# Minibinder mutants against a DUF465 protein

The target was a DUF465 domain-containing protein from Rhizobiaceae.

Target sequence: MSSTPHHLAEEFPEFVVQMRHLRETDGHFHRECSAYEDVNHAVHKAETGLEPCDDVRMAELRKRRLALKDEIYGMLTRVEPVADQIG

Starting binder and first template: SEELEREVRRLGAEVRALFRRLSPEERAEHREFFDAFMARAKAEAKEAARARGEEGGELDMEDPEDYDQMLRMVIEAIQALLEAIREHLHNQ

Backbone model:
Amino acid sequence: MSSTPHHLAEEFPEFVVQMRHLRETDGHFHRECSAYEDVNHAVHKAETGLEPCDDVRMAELRKRRLALKDEIYGMLTRVEPVADQIG
Amino acid sequence: SEELEREVRRLGAEVRALFRRLSPEERAEHREFFDAFMARAKAEAKEAARARGEEGGELDMEDPEDYDQMLRMVIEAIQALLEAIREHLHNQ
């Protein structure tokens, strides 16, 4: 866990406070963040050889991670509607 | 800590206000600046920990001390970003 890249806090550093509070108050947001963490962990284990998988599976995992990141970002920006977001 | 959280929120609001004045290309360039700053800060923190004989390069957001360390890194990065944006807008 300590060596895992792409933690949500690292992906959205400007929203780190909002994410923590929203995870505590919104069950759907909490579930989406947990799903991201699970997929990210799976990607990390595959990339480091701890649990290797083939290229197709790796691409599926990375695609899933990206989709979850986009969904999380969408929820963060809807709660704080800012037209000029970074990213 | 609550004080650090308030500061991150305050600085974040300033970034959002200034980003409204930027073109999409300028926003992307400043996001790259922010990401590079964060990557350097994380690398420096990892190097400093290793110099002390510590193995923890990754922050645990459930650990209050690690959370505050992340907030301090974010504060410094946002402050640097705000300076870059303000300088850019001043020179237009």

All structures and outcomes here came from prediction, not from measurement.

## Mutant 1

The binder was mutated from E to R at position 5, where the helix 1 glutamate lay against target V17. Computed binding went down. No reliable pose emerged to explain why, and the template was kept.

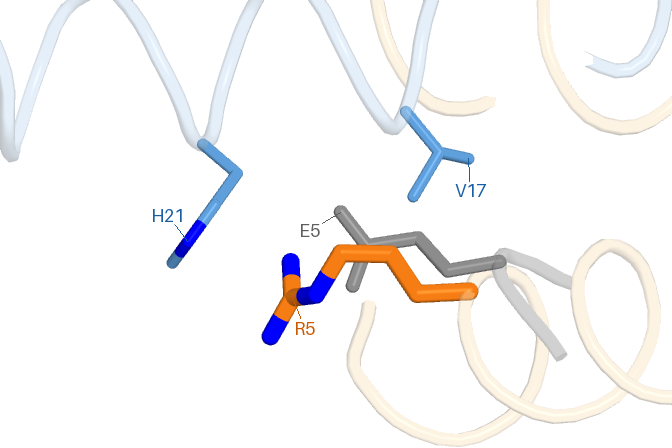
E to R at position 5 near target V17 and H21, with the old side chain gray, the new one orange and target residues blue. The close-ups each come from a single predicted structure, whose polar contacts are dashed; the text goes by what most predictions agree on, which may be fewer bonds.

## Mutant 2

This mutant combined E to R at loop position 58 with L to F at position 71 in helix 3. E58 had rested on target S2 and S3, while L71 grazed target V16 and V17. The pair was computed to be unfavorable. The binder could not be placed with confidence, leaving the cause unclear.

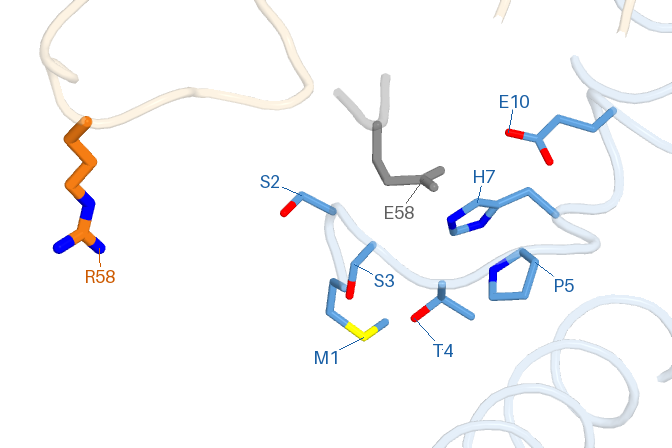
E to R at position 58, overlaid on the template's pose, near target S2, S3 and E10.

## Mutant 3

R to L at position 16 (helix 1) came with K to F at position 42 (helix 2). The old residues had formed salt bridges with target E80 and E10, respectively. Predicted affinity rose, and this became the template.

In a shifted pose, L16 met target V82 and Q85, F42 covered target A9 and E10, and binder K46 took over the bridge to E10. Added packing may have outweighed the lost charge pairing, though neither mutation was tested alone.

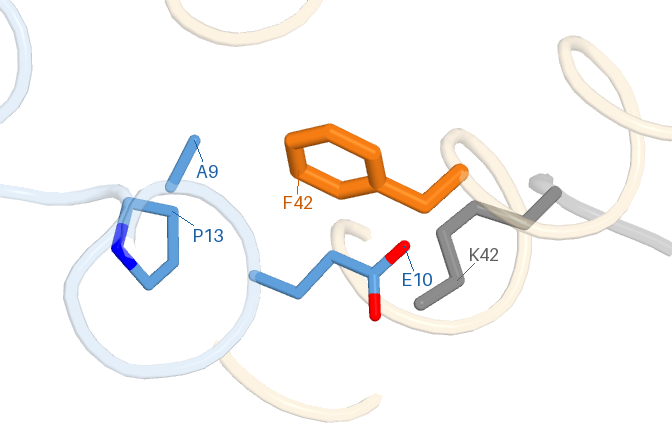
K to F at position 42, beside target A9, E10 and P13.

## Mutant 4

The mutation was R to L at position 9 in helix 1, where arginine only brushed target V17 and H21. The modelled interaction got much stronger, and L9 was carried forward.

Leucine settled against V17 and the pose shifted again, bringing binder M70 onto target P13 and binder L71 onto target V16. Removing a long, charged side chain probably let the helices sit better on this nonpolar patch.

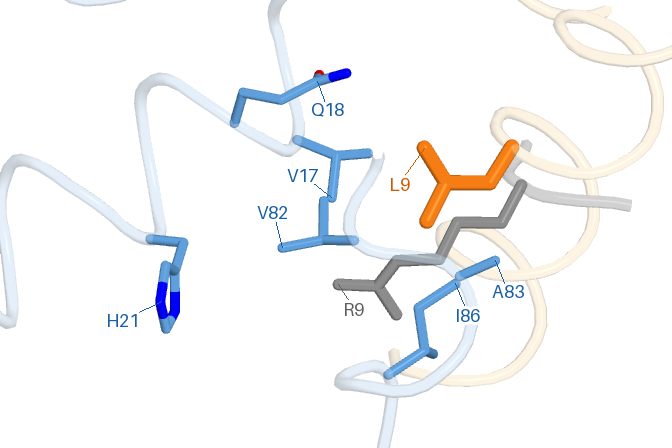
R to L at position 9, with target V17, Q18 and H21.

## Mutant 5

L to A at position 9 was paired with G to A at loop position 56. L9 had packed against target V17, and G56 had skimmed target M1 and S3. Predicted affinity fell.

Binder A9 no longer reached V17, A56 scarcely met S3, and helix 3 lost contacts with target P13 and V16. Alanine at position 9 may have been too short to support that arrangement.

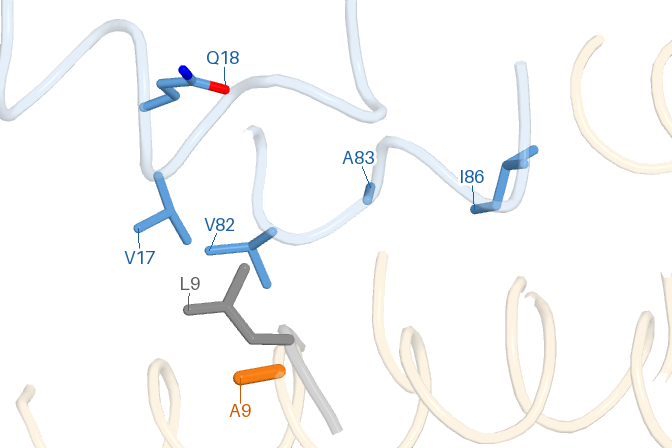
L to A at position 9, with target V17, Q18 and V82.

## Mutant 6

In helix 3, V to W at position 74 replaced a valine seated on target P13. Computed binding went down sharply.

Tryptophan lay against target E14 instead. The loop gained contacts, but binder E5 left target V17 and binder M70 left P13, suggesting that the ring was too bulky for this site.

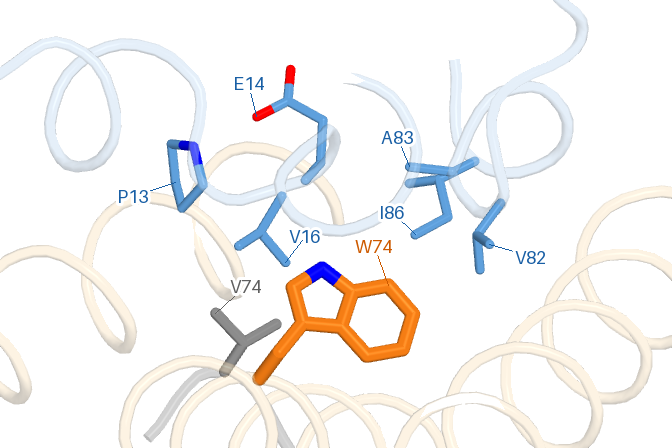
V to W at position 74, near target P13, E14 and V16.

## Mutant 7

The mutations were E to Y at position 5 and F to H at position 42. E5 had contacted target V17, and F42 target E10 and P13. Together they were computed to be strongly unfavorable.

There was no dependable pose to interpret. Losing E5 had already hurt in mutant 1, and the smaller, more polar histidine may have added to the cost.

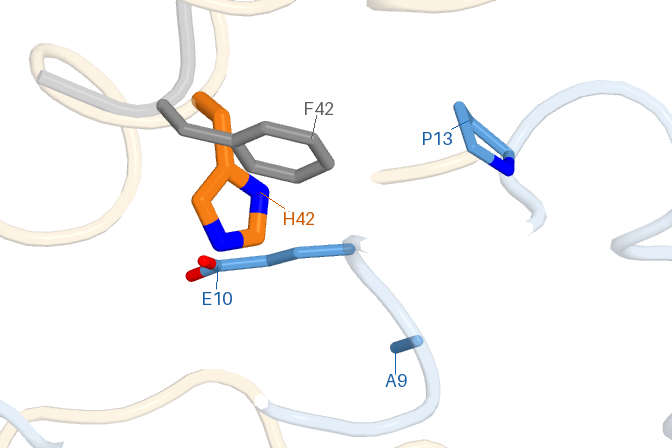
F to H at position 42, overlaid on the template's pose, beside target A9, E10 and P13.

## Mutant 8

The loop received G to H at position 56 and L to S at position 59. G56 had lightly touched target M1 and S3, as L59 had target H7. The modelled interaction got weaker.

Both new residues made only marginal contact, while neighboring binder E58 lost its hold on target T4 and H7. The mutations may have acted indirectly, by reshaping the loop.

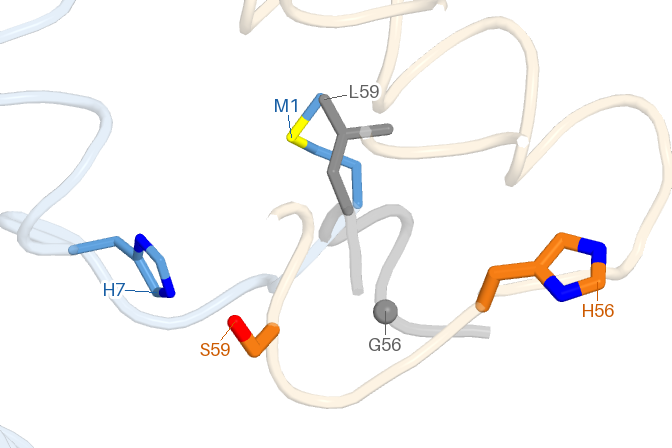
G to H at position 56 and L to S at position 59, near target M1 and H7, with the template overlaid on the new pose.

## Mutant 9

L to R at position 16 restored the starting residue, alongside I to F at position 78 in helix 3. Neither L16 nor I78 had a consistent target contact. Computed binding went up, and both mutations entered the template.

R16 formed a salt bridge with target E80 and leaned on Q85, while F78 reached target E14 and I86. Both larger side chains plausibly spanned gaps, but their contributions could not be separated.

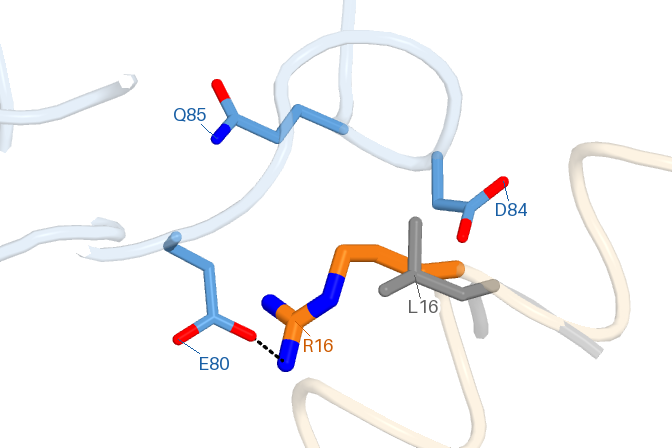
L to R at position 16, with target E80, D84 and Q85.

## Mutant 10

E to S at position 58 accompanied L to F at position 81 in helix 3. E58 had rested on target H7, near the like charge of target E10, and L81 had grazed target I86. Predicted affinity fell.

Neither replacement engaged the target steadily, and binder F78 slipped off I86. Lost packing apparently outweighed any relief of charge repulsion.

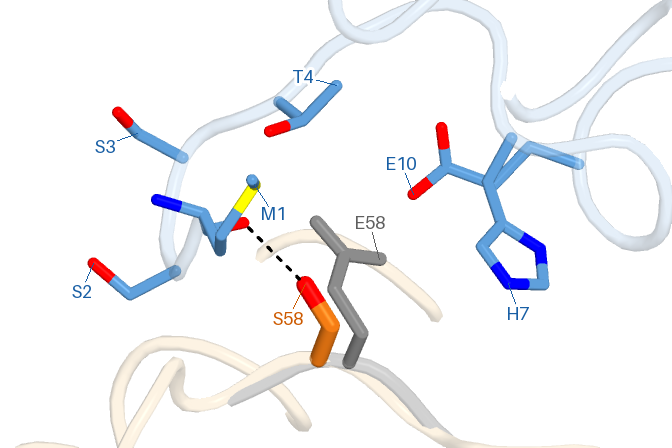
E to S at position 58, near target T4, H7 and E10.

## Mutant 11

This mutant carried L to N at position 9 and, in helix 2, F to W at position 34. L9 had touched target V17, and F34 target P13 and E14. Computed binding was essentially unchanged, so the template stayed.

W34 kept the same partners, while N9 hardly reached V17. Helix 3 regained packing on target P13 and V16, perhaps offsetting losses at binder V15 and M61. Leucine at position 9 was thus dispensable in this combination.

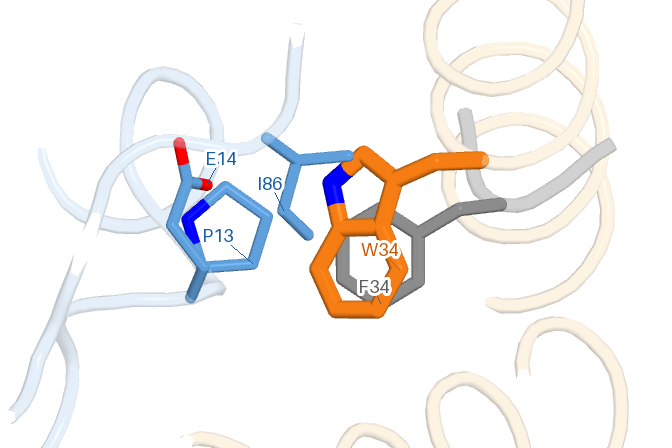
F to W at position 34, with target P13, E14 and I86.

## Mutant 12

E to L at position 5 was combined with F to L at position 78. E5 had sat against target V17, and F78 against target E14 and I86. The modelled interaction got far weaker.

As with the other replacements of E5, the pose was uncertain. That pattern suggested a need for glutamate, although losing the F78 ring may also have mattered.

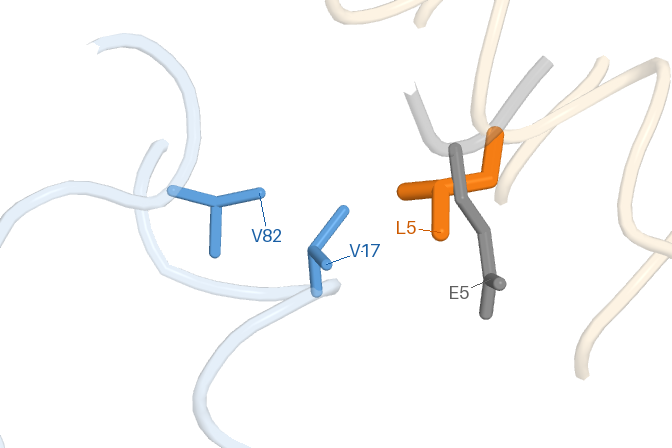
E to L at position 5, near target V17 and V82.

## Mutant 13

E to A at position 29 in helix 2 joined L to F at position 71. E29 had no regular target partner, and L71 only brushed target V16 and V17. Predicted affinity held about level, and neither mutation was kept.

A29 stayed off the interface. F71 packed against both valines, but binder M61 lost target R20, possibly cancelling the gain. This tolerance of F71 made R58 the likelier problem in mutant 2.

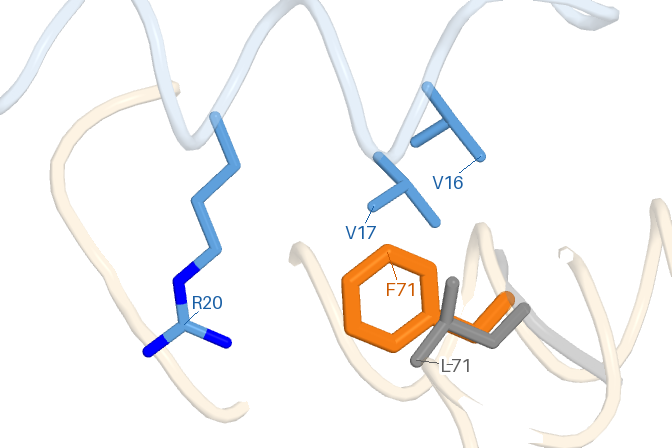
L to F at position 71, with target V16, V17 and R20.

## Mutant 14

Helix 2 received A to H at position 39 and K to A at position 46. A39 had made no lasting target contact, whereas K46 formed a salt bridge with target E10. The pair was computed to be favorable and became the template.

H39 hydrogen-bonded to E10, and A46 fitted against target S3. Binder F42 gained target H7 and A9, while binder E58 moved clear of E10 and hydrogen-bonded to target H41. The closer fit probably repaid the lost bridge.

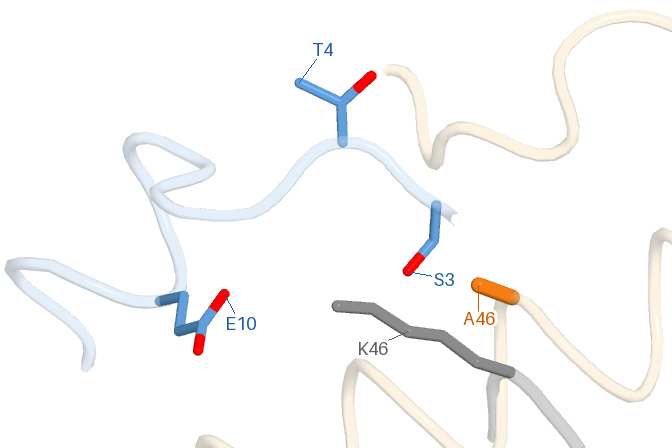
K to A at position 46, beside target S3, T4 and E10.

## Mutant 15

F to Y at position 19 in helix 1 came with F to I at position 42. F19 had touched target I86, and F42 had covered target H7, A9 and E10. Predicted affinity fell steeply.

Y19 kept I86 and added target Q85, but I42 retained only E10. Binder H39 lost its hydrogen bond, and binder M61 its packing. Removal of the ring at position 42 seemed the likelier cause.

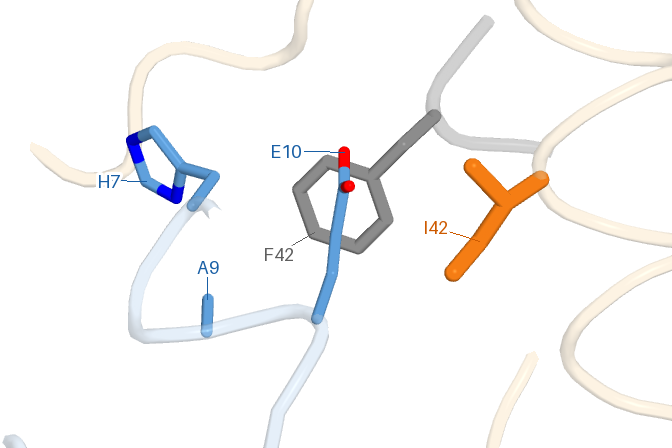
F to I at position 42, with target H7, A9 and E10.

## Mutant 16

The loop mutations were E to L at position 58 and L to N at position 59. E58 had touched target H7 and hydrogen-bonded to target H41, while the L59 backbone bonded to H7. Computed binding went down.

Both replacements merely skimmed H7, and hydrogen bonds from binder H39 to target E10 and binder E62 to target H30 disappeared. Leucine could not supply glutamate's polar contact, which may have loosened the loop.

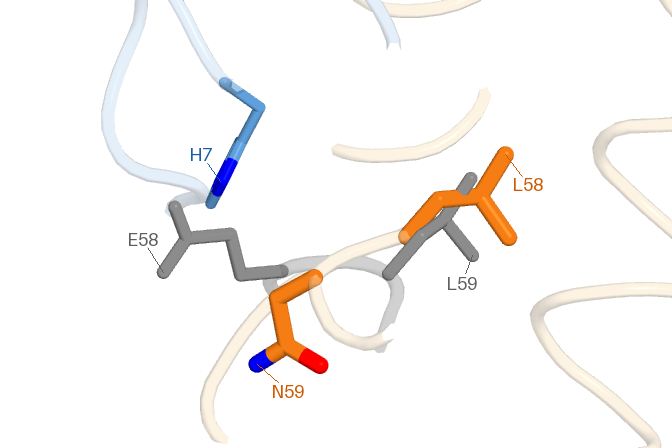
E to L at position 58 and L to N at position 59, near target H7, with the template overlaid on the new pose.

## What the predictions favored

Mutant 14 was the best design, with a confidently modelled interface and far stronger predicted binding than the start. It differed from the start by L9, H39, F42, A46 and F78.

Final sequence: SEELEREVLRLGAEVRALFRRLSPEERAEHREFFDAFMHRAFAEAAEAARARGEEGGELDMEDPEDYDQMLRMVIEAFQALLEAIREHLHNQ

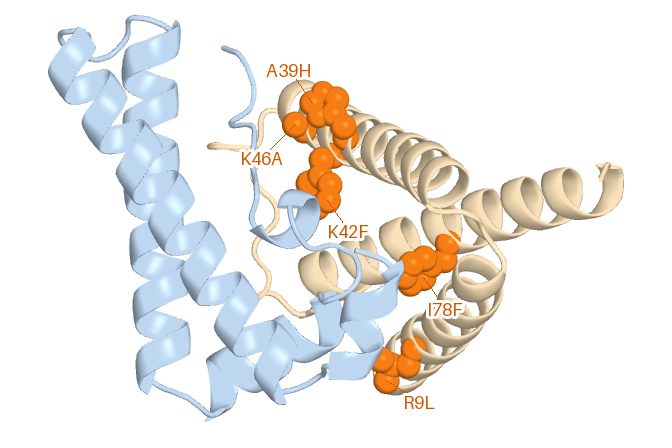
The final complex, with the target pale blue, the binder pale orange and side chains that differ from the start as orange spheres.

The predictions favored nonpolar packing on target V17 (binder V8 and L9), P13 (binder F34, M38 and a compact V74) and I86 (binder V15, F19 and F78), with binder R16 lying along target V82 to I86. Near the target's N-terminus, they preferred phenylalanine at binder position 42, along with a hydrogen-bonding H39 and a small A46. Binder glutamates 5, 58 and 62 supplied hydrogen bonds to target H21, H41 and H30, respectively.

The predictions argued against replacing binder E5, or placing arginine at position 9 or tryptophan at 74. On the evidence of paired mutations only, they also disfavored alanine at 9, histidine or isoleucine at 42, and changes to loop residues G56, E58 and L59.